The target is a response regulator transcription factor from Mycobacterium sp.

Target sequence: LYAAAAEDAGAELARTDHPGEAIRHLNSAFDTYLQHEAITDARRVGRELRLLGVQRRIVRRPRPKTGWDSLTNSELKVVSLIAQGDSNRSVATQLHLSLYTVKNHVHNVFSKLGINSRAQLAQLMRGPG

Starting minibinder sequence: SEEEKAELRREKRRLRRQDQRLHAAYQAKEQAGTATEEDDREDDREWWRISARIMEVERKLNQ

Structure prediction before any mutation:
């Protein structure tokens, strides 16, 4: 839904001769649609970007199997809360997910990141210092 | 060796069963309305212990 708002803003900016801002909003919408596998919507936004001189391809590539780039949006939300010290139950309540779903997300996230504890996650998320 | 991997796979199955039993035990308390904050913490702590071992076994099987 928020991708549709970004798409609408971008289209309006393109119609009113603000192509730089239009491109920013349309790229954001395109990325979000791809992330949620809304290919028809991504294709529509891609056509608008092309009219502004920006080529975006819809390439169906496997998601990376490991690392931060392999995490879904849901997994990123879960890992953020776990890093703050929330229990699996607290995460489930805050995200309106079942406890089972949260446990699966945490397992998958930690497997993808190659860690097995909250302490290791905190280490990964701290900057230098 | 193939024998070491077979033992790791058996351990993984045992750990998965422990995980399932842990989840069922907590879910029963939640459904009965008797789950306490202490039950949450115990479930969380036990789950992390089991999950950490499962992840280690998975790493060894992928070597």
């Amino acid at each position: 839904l928020y991708a549709a708002a970004a798409e609408d803003a971008g289209a309006e900016l393109a119609r009113t001769d603000h192509p730089g801002e239009a491109i920013r909003h349309l790229n954001s919408a395109f990325d979000t649609y791809l992330q949620h596998e809304a290919i028809t919507d991504a294709r529509r936004v891609g056509r608008e970007l092309r009219l502004l001189g920006v080529q975006r391809r819809i390439v169906r590539r496997p998601r990376p199997k490991t690392g931060w780039d392999s995490l879904t949006n849901s997994e990123l939300k879960v890992v953020s809360l776990i890093a703050q010290g929330d229990s699996n139950r607290s995460v489930a309540t805050q995200l309106h997910l079942s406890l089972y779903t949260v446990k699966n997300h945490v397992h998958n996230v930690f497997s993808k990141l190659g860690i097995n504890s909250r302490a290791q996650l905190a280490q990964l998320m701290r900057g230098p210092g | 060796s193939e024998e070491e991997k077979a033992e790791l796979r058996r351990e993984k199955r045992r750990l998965r069963r422990q995980d399932q039993r842990l989840h069922a035990a907590y879910q029963a308390k939640e459904q009965a309305g008797t789950a306490t904050e202490e039950d949450d913490r115990e479930d969380d702590r036990e789950w992390w212990r089991i999950s950490a071992r499962i992840m280690e076994v998975e790493r060894k099987l992928n070597q």

All structures and binding outcomes here are computed predictions, and none comes from an experiment.

Would a variant carrying the binder edits Arg16Lys and Ser51Leu bind the target better or worse than the starting design, our first reference?

Prediction: Better than the reference. On the binder's second helix, Ser51 hydrogen-bonds to target His107. Leucine gives up that bond but rests against both His107 and Phe110 of the target. Binder position 16, on the first helix, has no steady contact before or after, so the added nonpolar packing is the likelier cause, though neither edit is tested alone. Both carry forward.

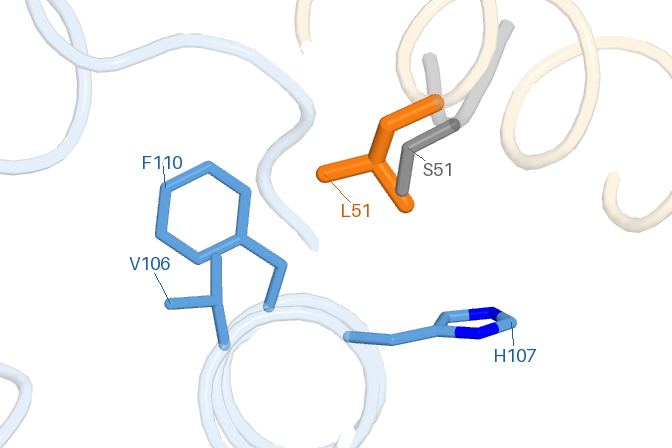
Ser51Leu, with the old side chain in gray, the new one in orange, and target Val106, His107 and Phe110 in blue. Only one of the repeated predictions is pictured each time, with dashes for its possible hydrogen bonds; the discussion ignores those that don't recur across predictions.

Is binding impaired by His23Arg, Asp43Glu, Leu51Arg and Glu58Asp together?

Prediction: Yes, severely impaired. In the reference, binder His23 touches target Tyr100, Asp43 pairs with target Lys103, and Glu58 hydrogen-bonds to target His107. The variant cannot be placed reliably on the target. Putting a charge where Leu51 meets target Phe110 may be costly, but any of the four edits could contribute. The reference stays.

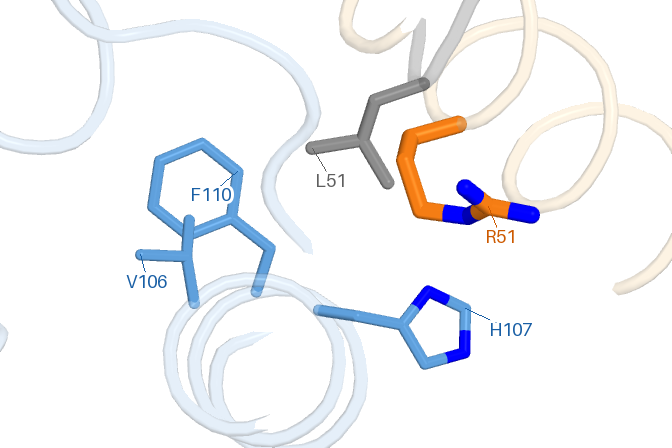
Leu51Arg beside target Val106, His107 and Phe110.

True or false: Trp48Tyr makes the design a weaker binder of the target.

Prediction: False, it becomes a much stronger binder. Binder Trp48, on the second helix, lies against target Ile82, Val106, Phe110 and Arg118. Tyrosine loses Ile82, keeps the other three, and adds both packing and a hydrogen bond with target Asn88. This partly polar site seems to suit a smaller aromatic ring bearing a hydroxyl. Nearby, binder Asp40 gains a salt bridge to target Arg89, and binder Asp43 switches from target Lys103 to that same arginine. This variant becomes the reference.

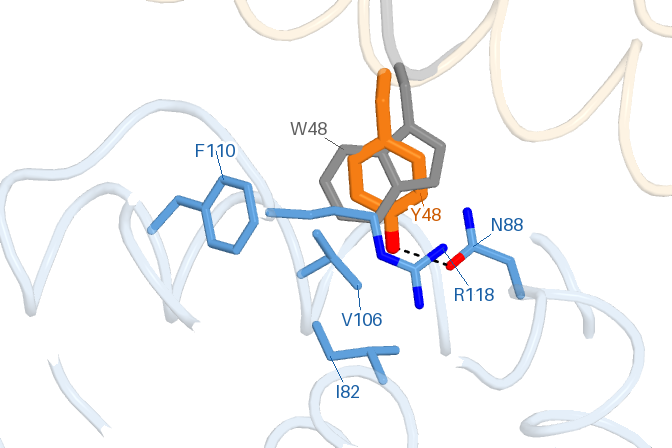
Trp48Tyr among target Ile82, Asn88, Val106, Phe110 and Arg118.

Do Asp43Ala and Asp44Asn leave the binder binding better or worse than the reference?

Prediction: Far worse. Binder Asp44 touches target Ser87, hydrogen-bonds to the backbone and side chain of target Asn88, and forms a salt bridge with target Arg118. Asparagine has a similar shape but no charge, while alanine at 43 cannot pair with target Arg89. No dependable complex emerges, plausibly because two acids facing arginines vanish at once. Neither edit is kept.

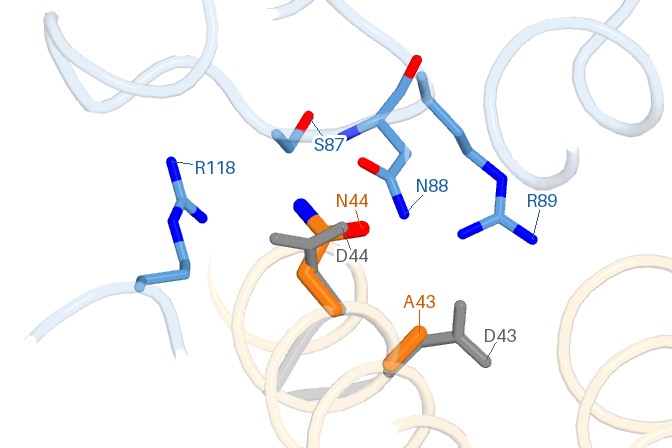
Asp43Ala and Asp44Asn, laid onto the reference pose, with target Ser87, Asn88, Arg89 and Arg118.

Would Asp44Pro and Ile54Arg likely compromise the binder's hold on the target?

Prediction: Yes, and badly. Proline lacks the carboxylate that binder Asp44 offers to target Asn88 and Arg118, and it may also distort the second helix. Binder Ile54 only grazes target His107, so the proline is the stronger suspect, although the variant's placement is too uncertain to confirm that. Both edits are dropped.

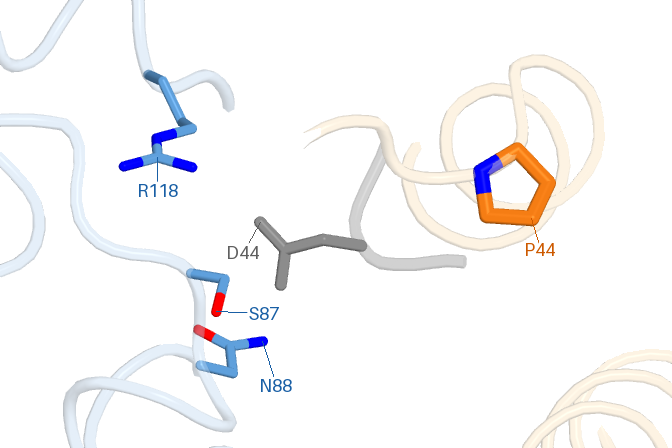
Asp44Pro, overlaid on the reference pose, near target Ser87, Asn88 and Arg118.

Would a variant with Tyr26Trp, Asp44Ile, Ala52Asp and Glu58Lys bind better or worse than the reference?

Prediction: Much worse than the reference. Isoleucine cannot make the polar bonds of binder Asp44. The other edits enlarge the ring beside target Arg89, add an acid beside target Asn116, and reverse the charge facing target His107. With no trustworthy bound structure, the blame cannot be divided, but a large loss again accompanies the removal of Asp44. The reference stands.

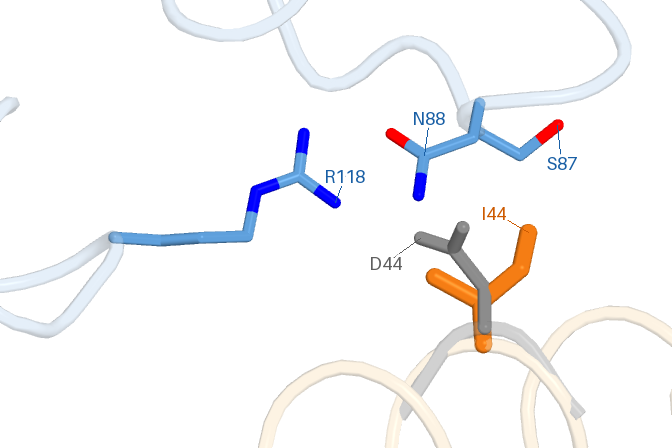
Asp44Ile, superimposed on the reference pose, with target Ser87, Asn88 and Arg118.

Is binding impaired by Met55Ile?

Prediction: No, it is about the same. In the current reference, binder Met55 reaches target His107, Phe110, Ser111 and Asn116. The shorter, branched isoleucine retains only Phe110 and Asn116, which suggests that nonpolar cover over those two is enough. The edit is not adopted here.

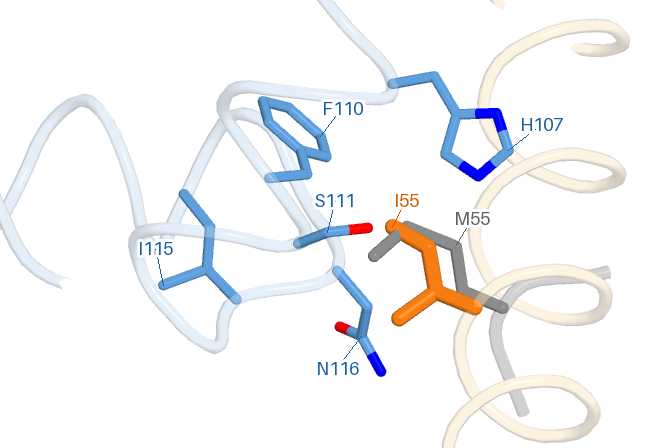
Met55Ile against target His107, Phe110, Ser111 and Asn116.

True or false: Ile54Asn with Glu58Gln makes the design a weaker binder.

Prediction: True, it becomes weaker. Binder Glu58 hydrogen-bonds to target His107 and Ile54 brushes it, whereas neither amide holds a steady contact. Farther away, binder Asp40 and Asp43 lose their salt bridges to target Arg89, though other salt bridges form. Releasing the histidine may loosen this end of the second helix. The variant is set aside.

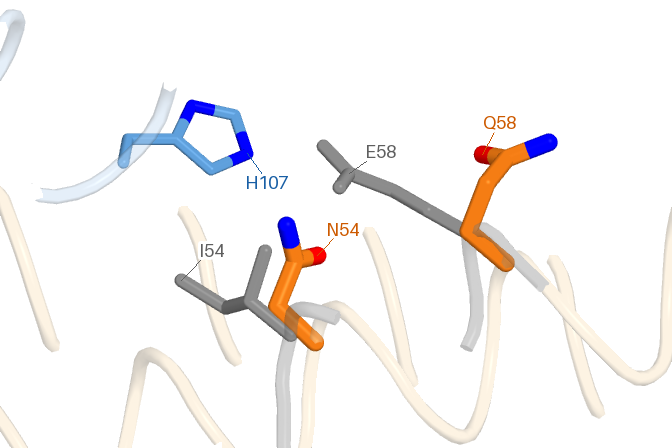
Ile54Asn and Glu58Gln near target His107.

Does Tyr48Ala leave the binder binding better or worse than the reference?

Prediction: Far worse. A methyl group can neither span target Val106, Phe110 and Arg118 nor hydrogen-bond to target Asn88, and the variant finds no convincing way to sit on the target. Since this edit stands alone, it marks binder Tyr48 as an anchor of the modelled interface. Tyrosine stays.

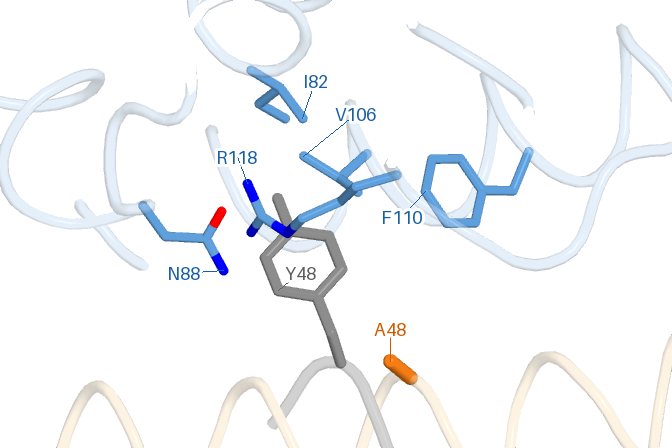
Tyr48Ala among target Ile82, Asn88, Val106, Phe110 and Arg118.

Would Asp40His, Trp47Glu, Tyr48Trp and Leu51Gln likely compromise the hold on the target?

Prediction: Yes, severely. Binder Trp47 lies on target Asn88, Lys103 and Val106, and Leu51 covers target His107 and Phe110, so polar replacements probably strip away useful packing. The variant also undoes the favorable tyrosine at 48 and removes an acid paired with target Arg89. Its own contacts cannot be assigned with confidence, and it is discarded.

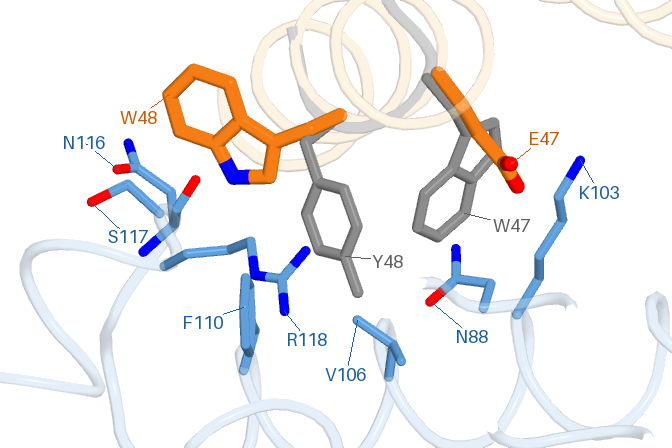
Trp47Glu and Tyr48Trp, laid onto the reference pose, with target Asn88, Lys103, Val106, Phe110 and Arg118.

Would a variant with Tyr26Trp, Trp47Gln, Leu51His and Glu58Asn bind better or worse than the reference?

Prediction: Much worse than the reference. Binder positions 47 and 51 again turn polar, and the shorter residue at 58 may not reach target His107. No clear binding arrangement results. That fits a need for nonpolar partners over target Val106 and Phe110, though four simultaneous edits cannot prove it. None carries forward.

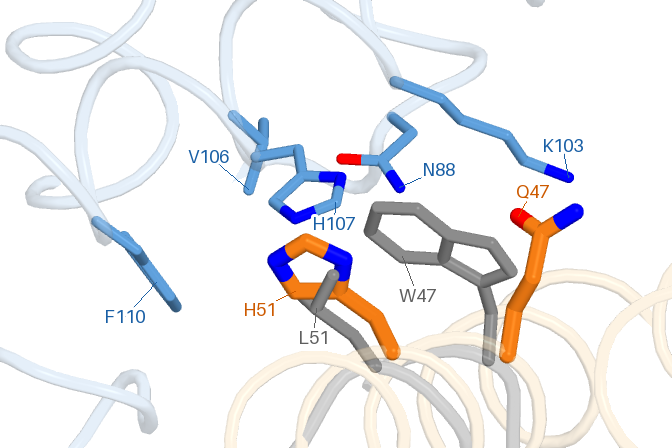
Trp47Gln and Leu51His, overlaid on the reference pose, with target Lys103, Val106, His107 and Phe110.

Is binding impaired by Tyr26Arg?

Prediction: Yes, impaired. Binder Tyr26, on the first helix, leans on target Arg89. Arginine still touches that residue but brings one positive charge close to another. The repulsion seems to outweigh a new salt bridge from binder Glu30 to the same target arginine, and binder Asp40 also loses its hydrogen bond to target Ser87. The reference keeps Tyr26.

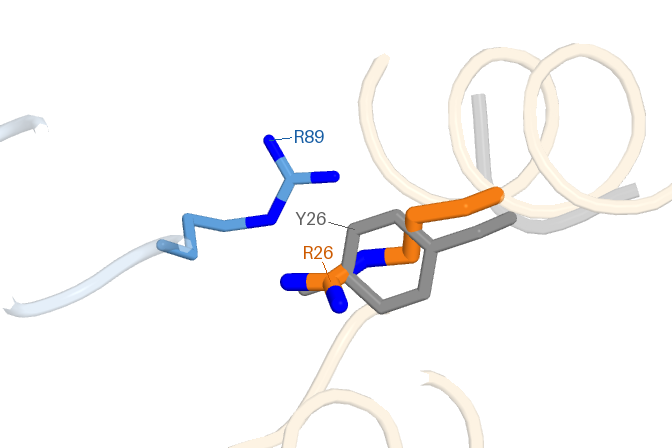
Tyr26Arg next to target Arg89.

True or false: Tyr26Trp with Tyr48Trp makes the design a weaker binder.

Prediction: True, it becomes much weaker. Binder Trp26 keeps the contact with target Arg89 and adds target Leu99. Binder Trp48 regains target Ile82 but forfeits the packing and hydrogen bond with target Asn88. Because the opposite edit at 48 gives a large predicted gain by itself, its reversal probably explains much of this loss. Neither edit is retained.

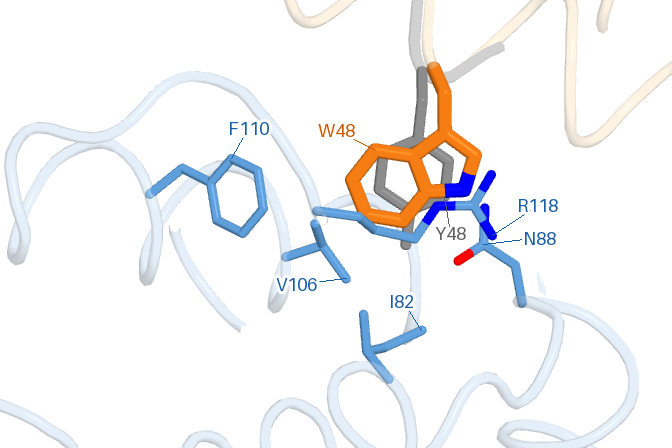
Tyr48Trp among target Ile82, Asn88, Val106, Phe110 and Arg118.

Do Gln31Asn, Asp40Val, Trp47Phe and Met55Ile leave the binder binding better or worse than the reference?

Prediction: Better. Binder Val40 still rests on target Arg89, without the aspartate's salt bridge or its hydrogen bond to target Ser87. Phe47 keeps target Lys103 and Val106 while leaving Asn88, and Ile55 keeps target Phe110, Ser111 and Asn116 while leaving His107. Position 31 makes no lasting contact either way.

On the first helix, binder Tyr26 leaves target Arg89, while binder His23 gains packing with target Leu99 and Tyr100 and a hydrogen bond to target Lys103. The edited residues' own contacts do not explain the gain, though better seating of that helix might. No single edit can take the credit, and all four enter the new reference.

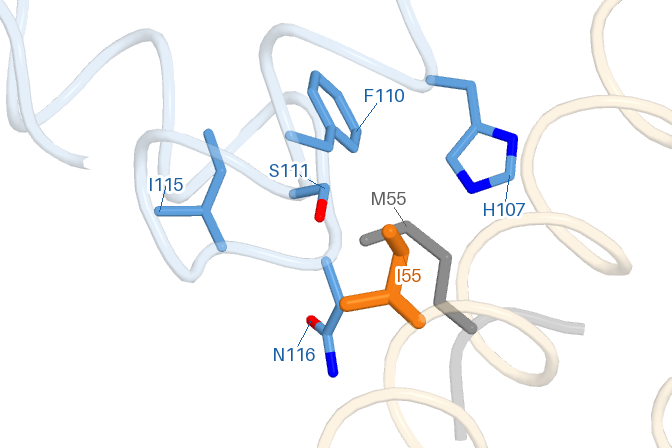
Met55Ile beside target His107, Phe110, Ser111 and Asn116.

Would Tyr26Val, Glu30Gln, Phe47Val and Glu58His likely compromise the hold on the target?

Prediction: Yes, greatly. Small valines replace the binder rings that cover target Leu99, Lys103 and Val106. Also gone are the acids that engage target Arg89 and His107. The losses probably add up, but the variant's position on the target is too uncertain to show which matters most. The reference is unchanged.

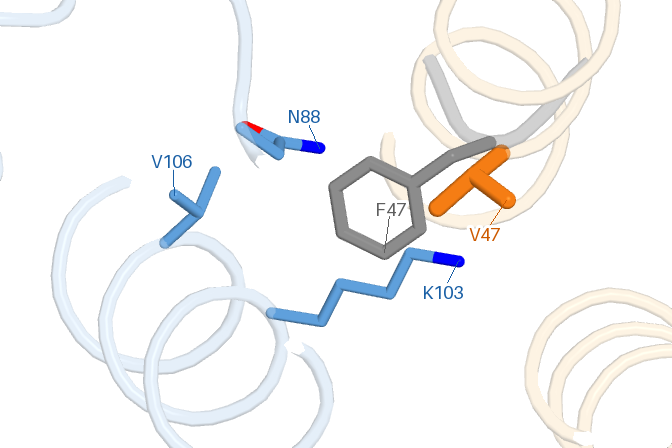
Phe47Val, superimposed on the reference pose, with target Asn88, Lys103 and Val106.

Would the Phe47Met variant bind better or worse than the reference?

Prediction: Worse than the reference. Binder Phe47 touches both Lys103 and Val106 of the target, while methionine reaches only the lysine. Being nonpolar is apparently not enough here, and a broad, rigid ring seems better at bridging the two. Phenylalanine stays.

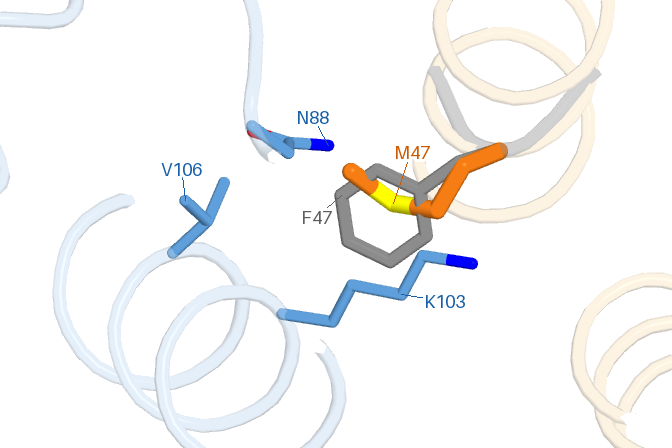
Phe47Met near target Asn88, Lys103 and Val106.

Is binding impaired by Phe47Trp together with Ala52Leu?

Prediction: Yes, impaired. Both larger binder residues keep the old contacts and add more: Trp47 reaches target Asn88, and Leu52 extends from target Asn116 to Phe110 and Ser117. The contacts therefore do not explain the loss. Crowding is possible, but it cannot be pinned on either edit, and both are dropped.

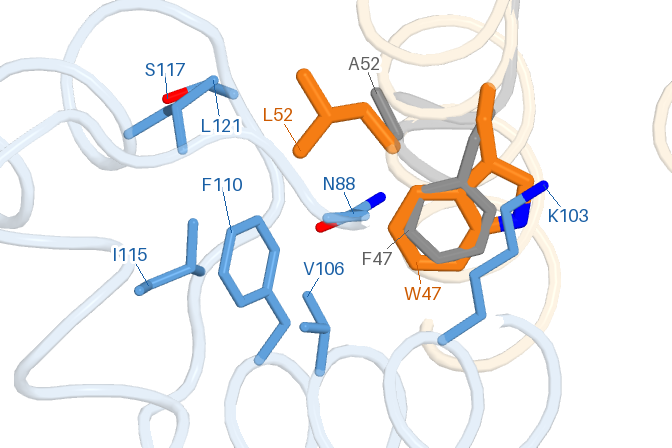
Phe47Trp and Ala52Leu with target Asn88, Lys103, Val106, Phe110 and Ser117.

The best design overall carries Arg16Lys, Gln31Asn, Asp40Val, Trp47Phe, Trp48Tyr, Ser51Leu and Met55Ile. Its interface is modelled with confidence, and it is predicted to bind far better than the starting design.

Final sequence: SEEEKAELRREKRRLKRQDQRLHAAYQAKENAGTATEEDVREDDREFYRILARIIEVERKLNQ

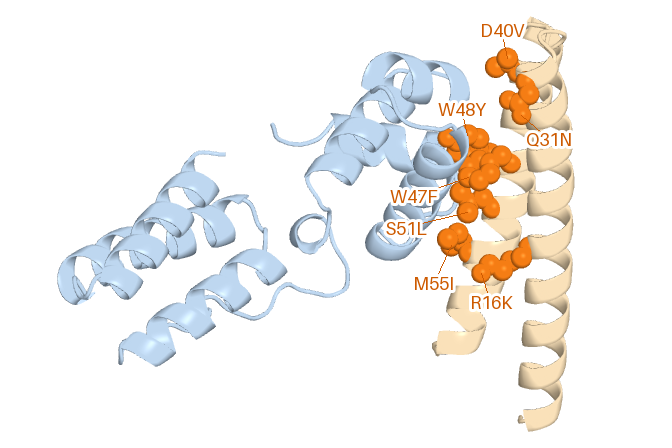
The whole final complex, with the target in pale blue, the binder in pale orange, and side chains that differ from the start as orange spheres.

So what does this target want from a binder? The predictions favor a second helix that lays nonpolar side chains over target Val106 and Phe110, with polar bonds around them. The clearest preference is for tyrosine at binder position 48, where it both packs and hydrogen-bonds to target Asn88. Alongside it, the favored design has an aromatic ring at 47, leucine at 51, a small alanine at 52, and isoleucine at 55, where methionine does about as well.

Around that core, the predictions favor keeping binder Asp44 against target Asn88 and Arg118, and binder Glu58 against target His107, although this evidence comes from combined edits. Binder Glu30 and Asp43 offer acids to target Arg89 and Lys103, while binder His23 and Tyr26 cover the patch at target Leu99 and Tyr100. The predictions argue against a positive charge at binder position 26, alanine or tryptophan at 48, and methionine at 47. They also disfavor combinations that remove Asp44, make 47 and 51 polar, or enlarge 47 and 52 together.